# Edits to a minibinder against Bacillus subtilis BofC

The target is protein BofC from Bacillus subtilis.

Target sequence: AEVEHYEPLQVHVQLEKVYLDGDVSIEHKHEKVFSMDDFWAAYAGWTLVEQKKGYVLFRKQMDDISPLSKVNGYIGVSDNGVISTFHGRPEPASEPIQSFFQIDLERLESHMQKNLLKGIPFRTKAEFEDVIEHMKTYSG

Starting binder sequence: NDDRDYDGWTEEEVLKAIRKKAREYEESGDKKIKREFRKMLEKMLEKFKGNKNLKNRIEFYLMALQ

Predicted starting complex, target first:
Amino acid sequence: AEVEHYEPLQVHVQLEKVYLDGDVSIEHKHEKVFSMDDFWAAYAGWTLVEQKKGYVLFRKQMDDISPLSKVNGYIGVSDNGVISTFHGRPEPASEPIQSFFQIDLERLESHMQKNLLKGIPFRTKAEFEDVIEHMKTYSG
Amino acid sequence: NDDRDYDGWTEEEVLKAIRKKAREYEESGDKKIKREFRKMLEKMLEKFKGNKNLKNRIEFYLMALQ
């Protein structure tokens, strides 16, 4: 009888944590899969997004702002009045981390328009959510 | 030889069957069991391809058998 010697599967595992501010952290692991059941149990909290020979991409939505935003996160406006997140104060050439929604800038008080143009710092999930929820009242 | 048609199977029933067959192959290394497992997975993929979670999971196991 032909018996194939079982050898563990070699898999490059890419893990993406997606944060509330739109930032994504990426980790790479190489796994030897001795038990497929154990492998899936280890990644039970993750969503399989992509796979190909020797490679899997798992993604998890985090209920927190990114570590980089905790140090240097700002909410501002990008082109056309779109509320967006940034690492560092937004400047004319700055690329946002993520764009969220468009607001009607004309409805904002002058000091709030200035604050958005300078970038409103956030350092905690609560601060992020407070600013985002406030700005949503001007969407449309 | 897999004569089952899987009609009406829940996601949990499908995953349980896959895990059972995977253990059988992992414990034996038998090429006949490997072929049976691959055929079972291919049949399941066709049946459940509209279920994204099952489709992705089944395709992972098929990749593992290459």

Every statement about binding here rests on a computed assessment of a modelled structure, and nothing is measured.

## E26V and F60M

The first mutant replaces binder Glu26 in helix 1 and Phe60 in helix 3. Neither has assignable contacts, because the starting design cannot be placed reliably on the target. The mutant ranks worse. Its placement is also uncertain, so contacts cannot explain the result.

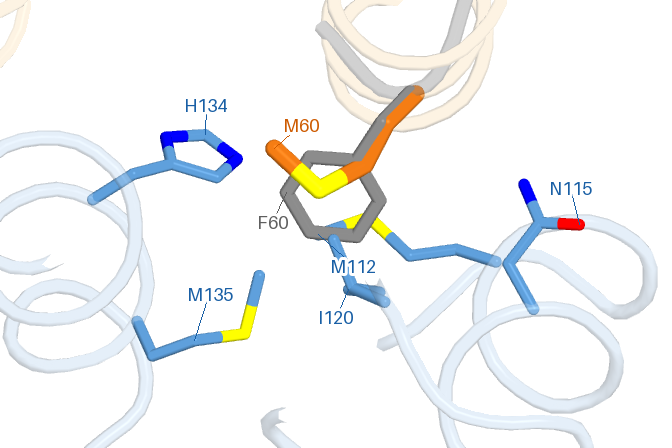
F60M with the old binder overlaid on the new pose, showing the old side chain in gray, the new in orange, and target Met112, Asn115, Ile120, His134 and Met135 in blue. Dashes in these pictures mark polar contacts in a single prediction; only those that persist from model to model count as bonds in the text.

## F60S

Binder Phe60, still without defined partners, alone becomes a small, polar serine. Predicted affinity falls. No dependable pose emerges, but the result suggests that a large nonpolar side chain is useful here.

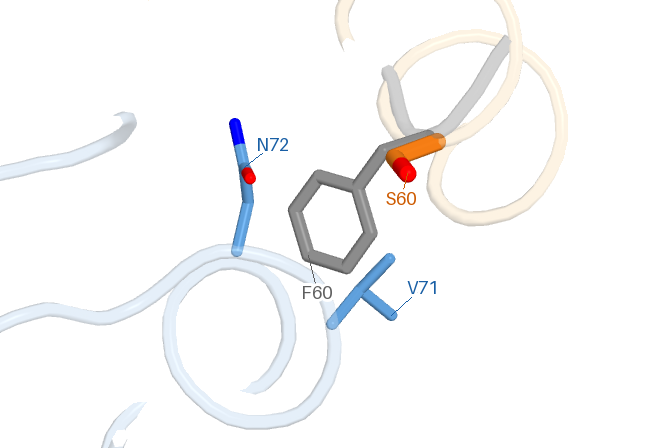
F60S with the old binder overlaid on the new pose, beside target Val71 and Asn72.

## G29Y

Tyrosine replaces Gly29, a binder loop residue with no assignable contacts. This mutant ranks slightly better and becomes the parent sequence. The complex now has a credible pose, in which Tyr29 rests against target Tyr6 and forms a backbone-to-backbone hydrogen bond with target Glu4. Ring packing and reduced loop flexibility may contribute in this setting.

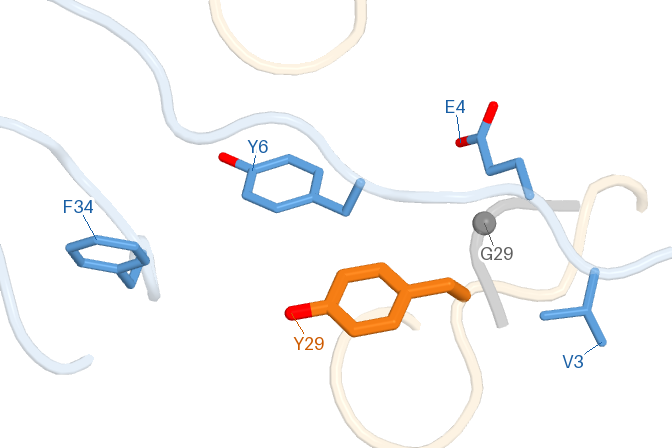
G29Y with target Val3, Glu4, Tyr6 and Phe34.

## E26R, Y29N and K31Y

Binder Glu26 hydrogen-bonds to target Ser35 and the Met36 backbone. Binder Tyr29 touches target Glu4 and Tyr6, while Lys31 in binder helix 2 contacts target Glu2 and Glu4. Replacing all three is predicted to impair binding. The pose becomes uncertain. Arginine cannot accept hydrogen bonds as glutamate does, which is one possible cause.

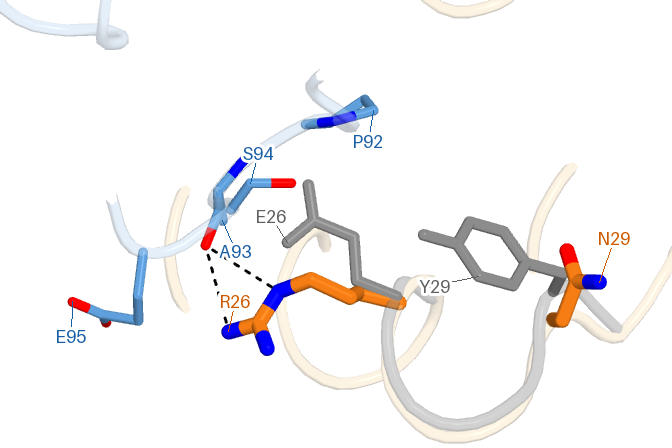
E26R and Y29N with the old binder overlaid on the new pose, beside target Pro92, Ala93, Ser94 and Glu95.

## D30H

Histidine replaces binder Asp30, a loop residue that only grazes target Ala1 and Glu2. The edit is predicted to be tolerated, with about the same rank, and is not carried forward. Although the new pose is unreliable, the result fits a peripheral role for this side chain.

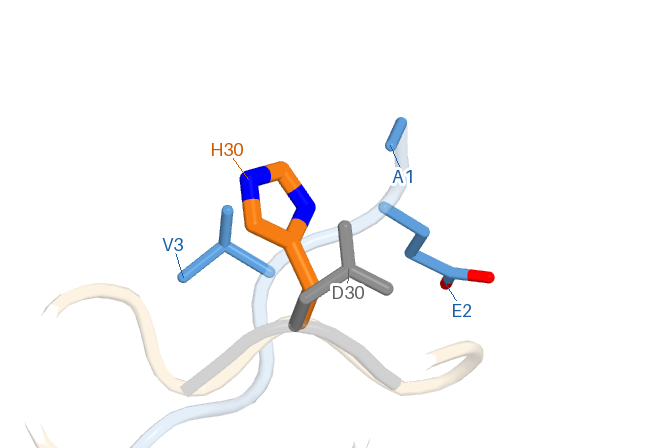
D30H with target Ala1, Glu2 and Val3.

## Y29G and K31E

This mutant removes the binder's Tyr29 ring from target Tyr6 and reverses the charge of binder Lys31, whose backbone pairs with that of target Glu2. It ranks worse than the parent sequence. Its contacts are unresolved, but lost packing or repulsion from target Glu2 and Glu4 could be responsible.

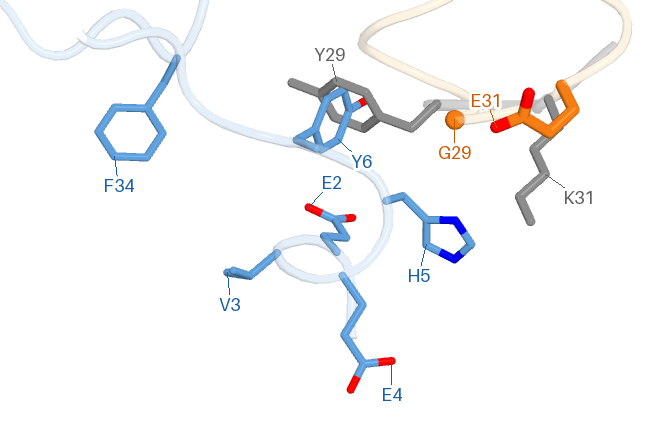
Y29G and K31E with target Glu2, Val3, Glu4, His5, Tyr6 and Phe34.

## E26S and K52W

Binder Glu26, the partner of target Ser35 and Met36, shortens to serine. Lys52 in binder helix 3, which brushes target Val49, becomes tryptophan. Together the edits are predicted to diminish binding. The model gives no firm placement. Serine may be too short for glutamate's hydrogen bonds, or tryptophan may fit poorly.

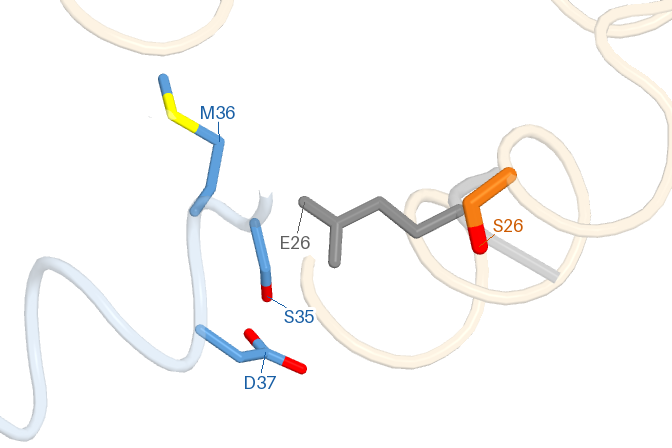
E26S with target Ser35, Met36 and Asp37.

## S28N and N56Y

Binder loop residue Ser28 lightly touches target Val3, and Asn56 in helix 3 meets target Leu48 and hydrogen-bonds to the Val49 backbone. With both replaced, predicted affinity rises, and this mutant becomes the parent sequence.

Asn28 remains a marginal contact, whereas Tyr56 lies along the target strand from Leu48 to Gln51. Binder Phe60 also gains contact with target Val11. Broader packing plausibly helps, although neither edit is tested alone against the previous parent.

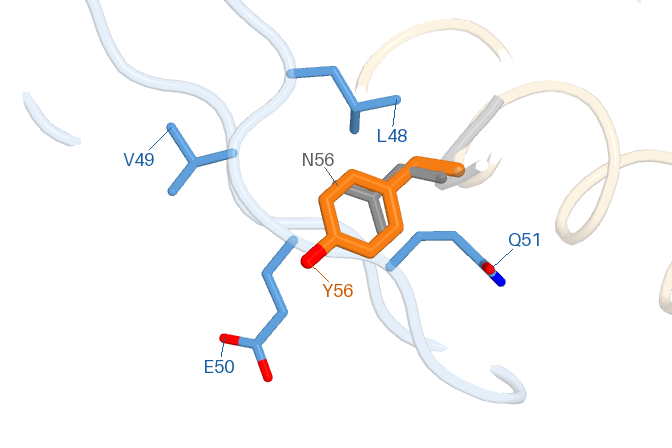
N56Y with target Leu48, Val49, Glu50 and Gln51.

## N28S and Y29G

Two binder loop residues revert: Asn28, near target Val3, and Tyr29, which contacts target Glu4 and Tyr6. The mutant ranks far worse and lacks a trustworthy pose. It amounts to the starting design plus N56Y, so Tyr56 alone appears insufficient to settle the binder on the target.

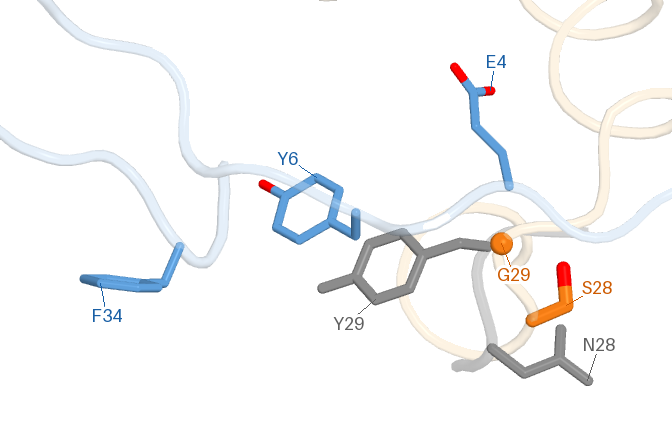
Y29G and N28S with target Glu4, Tyr6 and Phe34.

## G50D and Y56N

Binder Gly50 sits in a loop without a consistent target partner, while Tyr56 covers target Leu48 through Gln51. Changing them to aspartate and asparagine is predicted to be damaging. New contacts cannot be assigned. The cost could come from reduced strand packing or from restricting a flexible glycine position.

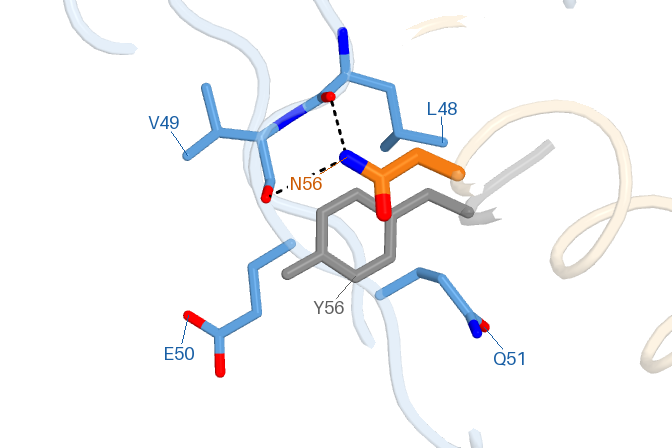
Y56N with target Leu48, Val49, Glu50 and Gln51.

## N28F and R57L

Hydrophobic residues replace binder Asn28, at the edge of target Val3, and Arg57 in helix 3, which lies against target Trp40. Predicted affinity falls, and the pose is no longer dependable. Leucine may be a poor substitute for a long, cationic side chain beside an indole ring, though N28F could also contribute.

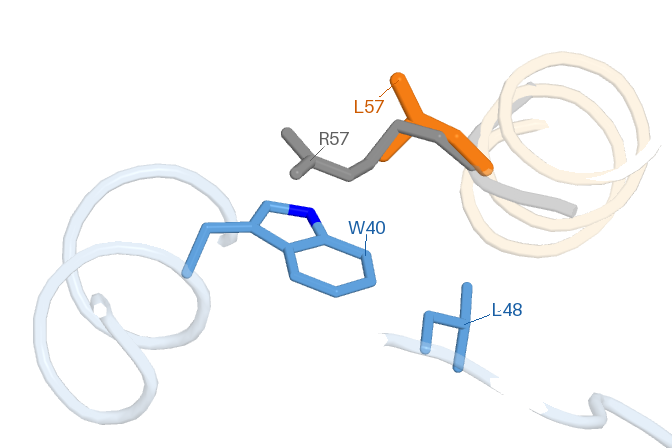
R57L with target Trp40 and Leu48.

## Y56N and A64G

Both edits shrink side chains in binder helix 3, where Tyr56 spans target Leu48 to Gln51 and Ala64 touches target Met36. The mutant ranks worse.

Asn56 retains only Leu48, and Gly64 skims target Tyr6, Leu9 and Met36. Binder Phe60 loses target Val11 and Gln51, while binder Tyr29, Glu59 and Leu65 gain contacts with target Phe34, Gln51 and Met36, respectively. These gains may not offset the lost packing and glycine's tendency to destabilize helices.

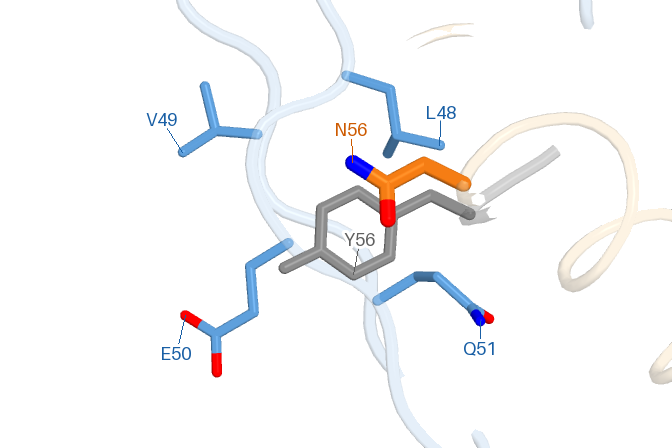
Y56N alongside target Leu48, Val49, Glu50 and Gln51.

## N28T, Y56F and R57Y

The edits alter binder Asn28 near target Val3, remove the hydroxyl of Tyr56 along the target's Leu48 strand, and replace Arg57 beside target Trp40. Predicted affinity falls sharply. Without a reliable pose the cause is unclear, although this is another unfavorable mutant that changes both Asn28 and Arg57.

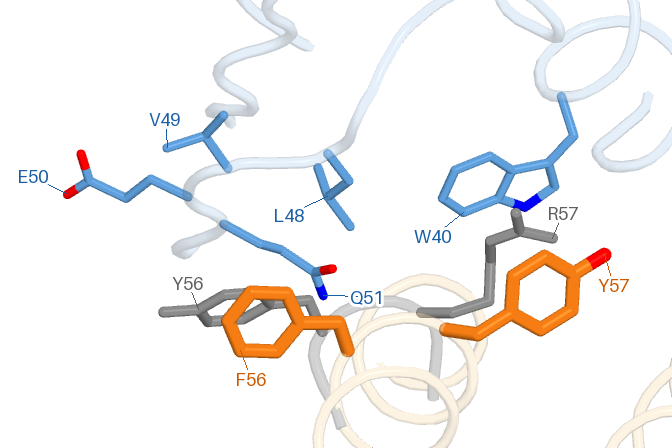
Y56F and R57Y with target Trp40, Leu48, Val49, Glu50 and Gln51.

## Y29K and Y61W

Lysine replaces binder Tyr29, the partner of target Glu4 and Tyr6. Tryptophan replaces Tyr61 in binder helix 3, which leans on target Met36 and Trp40. The pair is predicted to impair binding severely. Placement is uncertain, leaving lost loop packing and crowding at position 61 as possible explanations.

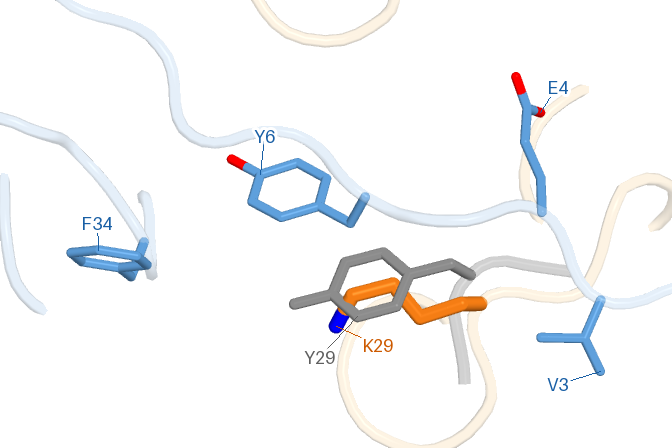
Y29K with target Val3, Glu4, Tyr6 and Phe34.

## R23K, N28Y and R57F

Arg23 in binder helix 1 forms a salt bridge with target Asp37, while binder Asn28 grazes target Val3 and Arg57 meets target Trp40. The triple mutant ranks far worse, with no secure pose. Lysine preserves the charge at position 23, so the aromatic replacements may matter more, but their effects cannot be separated.

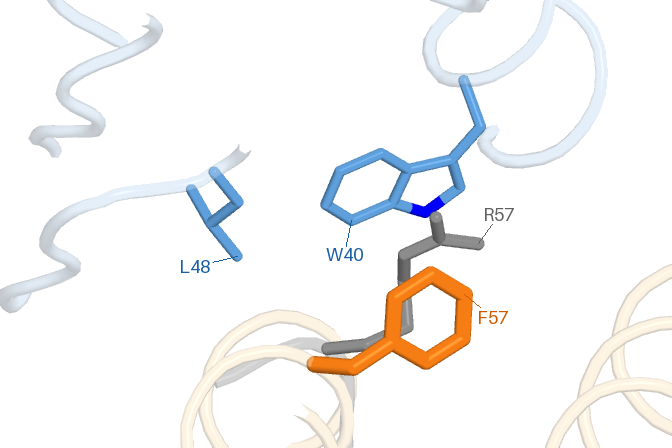
R57F with target Trp40 and Leu48.

## Y29G, Y56N and Y61Q

Three binder tyrosines are replaced: Tyr29 at target Glu4 and Tyr6, Tyr56 along target Leu48 to Gln51, and Tyr61 at target Met36 and Trp40. The combination is predicted to boost binding greatly, and all three edits are kept.

Gln61 preserves contact with Met36 and hydrogen-bonds to Trp40. Asn56 bonds to the backbone of Leu48 and Val49 and sits against Leu48 and Gln51. Gly29 only brushes target Glu2 and Val3, and binder Lys31 releases target Glu2 and Glu4. In binder helix 1, Arg19 gains target Trp40 and Ala41, and Ala22 gains target Asp37.

The binder thus appears to trade the target's N-terminal segment for closer contact with its helix. Y29G and Y56N each occurred in mutants that ranked worse, which makes Y61Q a plausible driver, but no mutant isolates it.

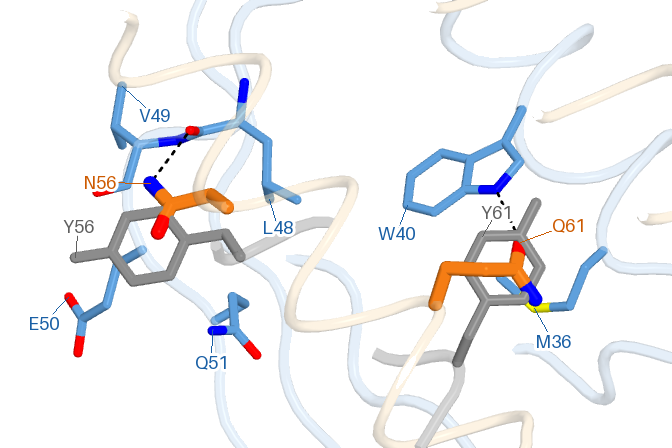
Y56N and Y61Q with target Met36, Trp40, Leu48, Val49, Glu50 and Gln51.

## The design carrying S28N and Y61Q

The last mutant is the best overall. It ranks far better than the start and has a confidently modelled interface, yet differs only by S28N and Y61Q.

Final binder sequence: NDDRDYDGWTEEEVLKAIRKKAREYEENGDKKIKREFRKMLEKMLEKFKGNKNLKNRIEFQLMALQ

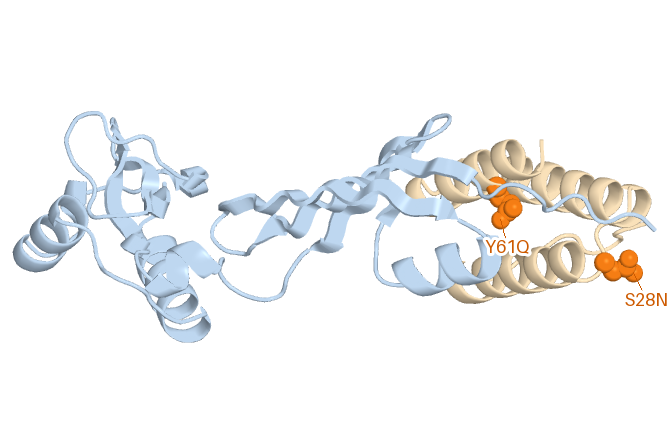
The whole final complex, with the target pale blue, the binder pale orange, and the side chains changed by S28N and Y61Q as orange spheres.

The predictions favor a binder that engages BofC through helices 1 and 3. In helix 1, cationic Arg19 and Arg23 pair with target Asp37, and Arg23 also reaches Asp38. Binder Glu26 accepts hydrogen bonds from target Ser35 and the backbone of Met36 and Asp37.

In helix 3, they favor a large hydrophobic residue at position 60, where phenylalanine contacts target Val11, Met36, Phe39, Trp40, Gln51 and Val56. Nearby, the binder's small Ala64 meets Met36. Polar side chains surround this patch: binder Asn53 and Asn56 bond to the target strand backbone, Glu59 to target Gln51, and Gln61 to target Trp40. Binder Arg57 lies against Trp40 and Leu48 while bonding to the backbone of target Tyr43 and Trp46.

The predictions disfavor serine at position 60. Less certainly, because the edits came in combination, they disfavor replacing Glu26 or Arg57, enlarging position 61 to tryptophan, or placing glycine at 64. Tyrosines at 29 and 56 appear useful only in some backgrounds, and the best-ranked design has neither.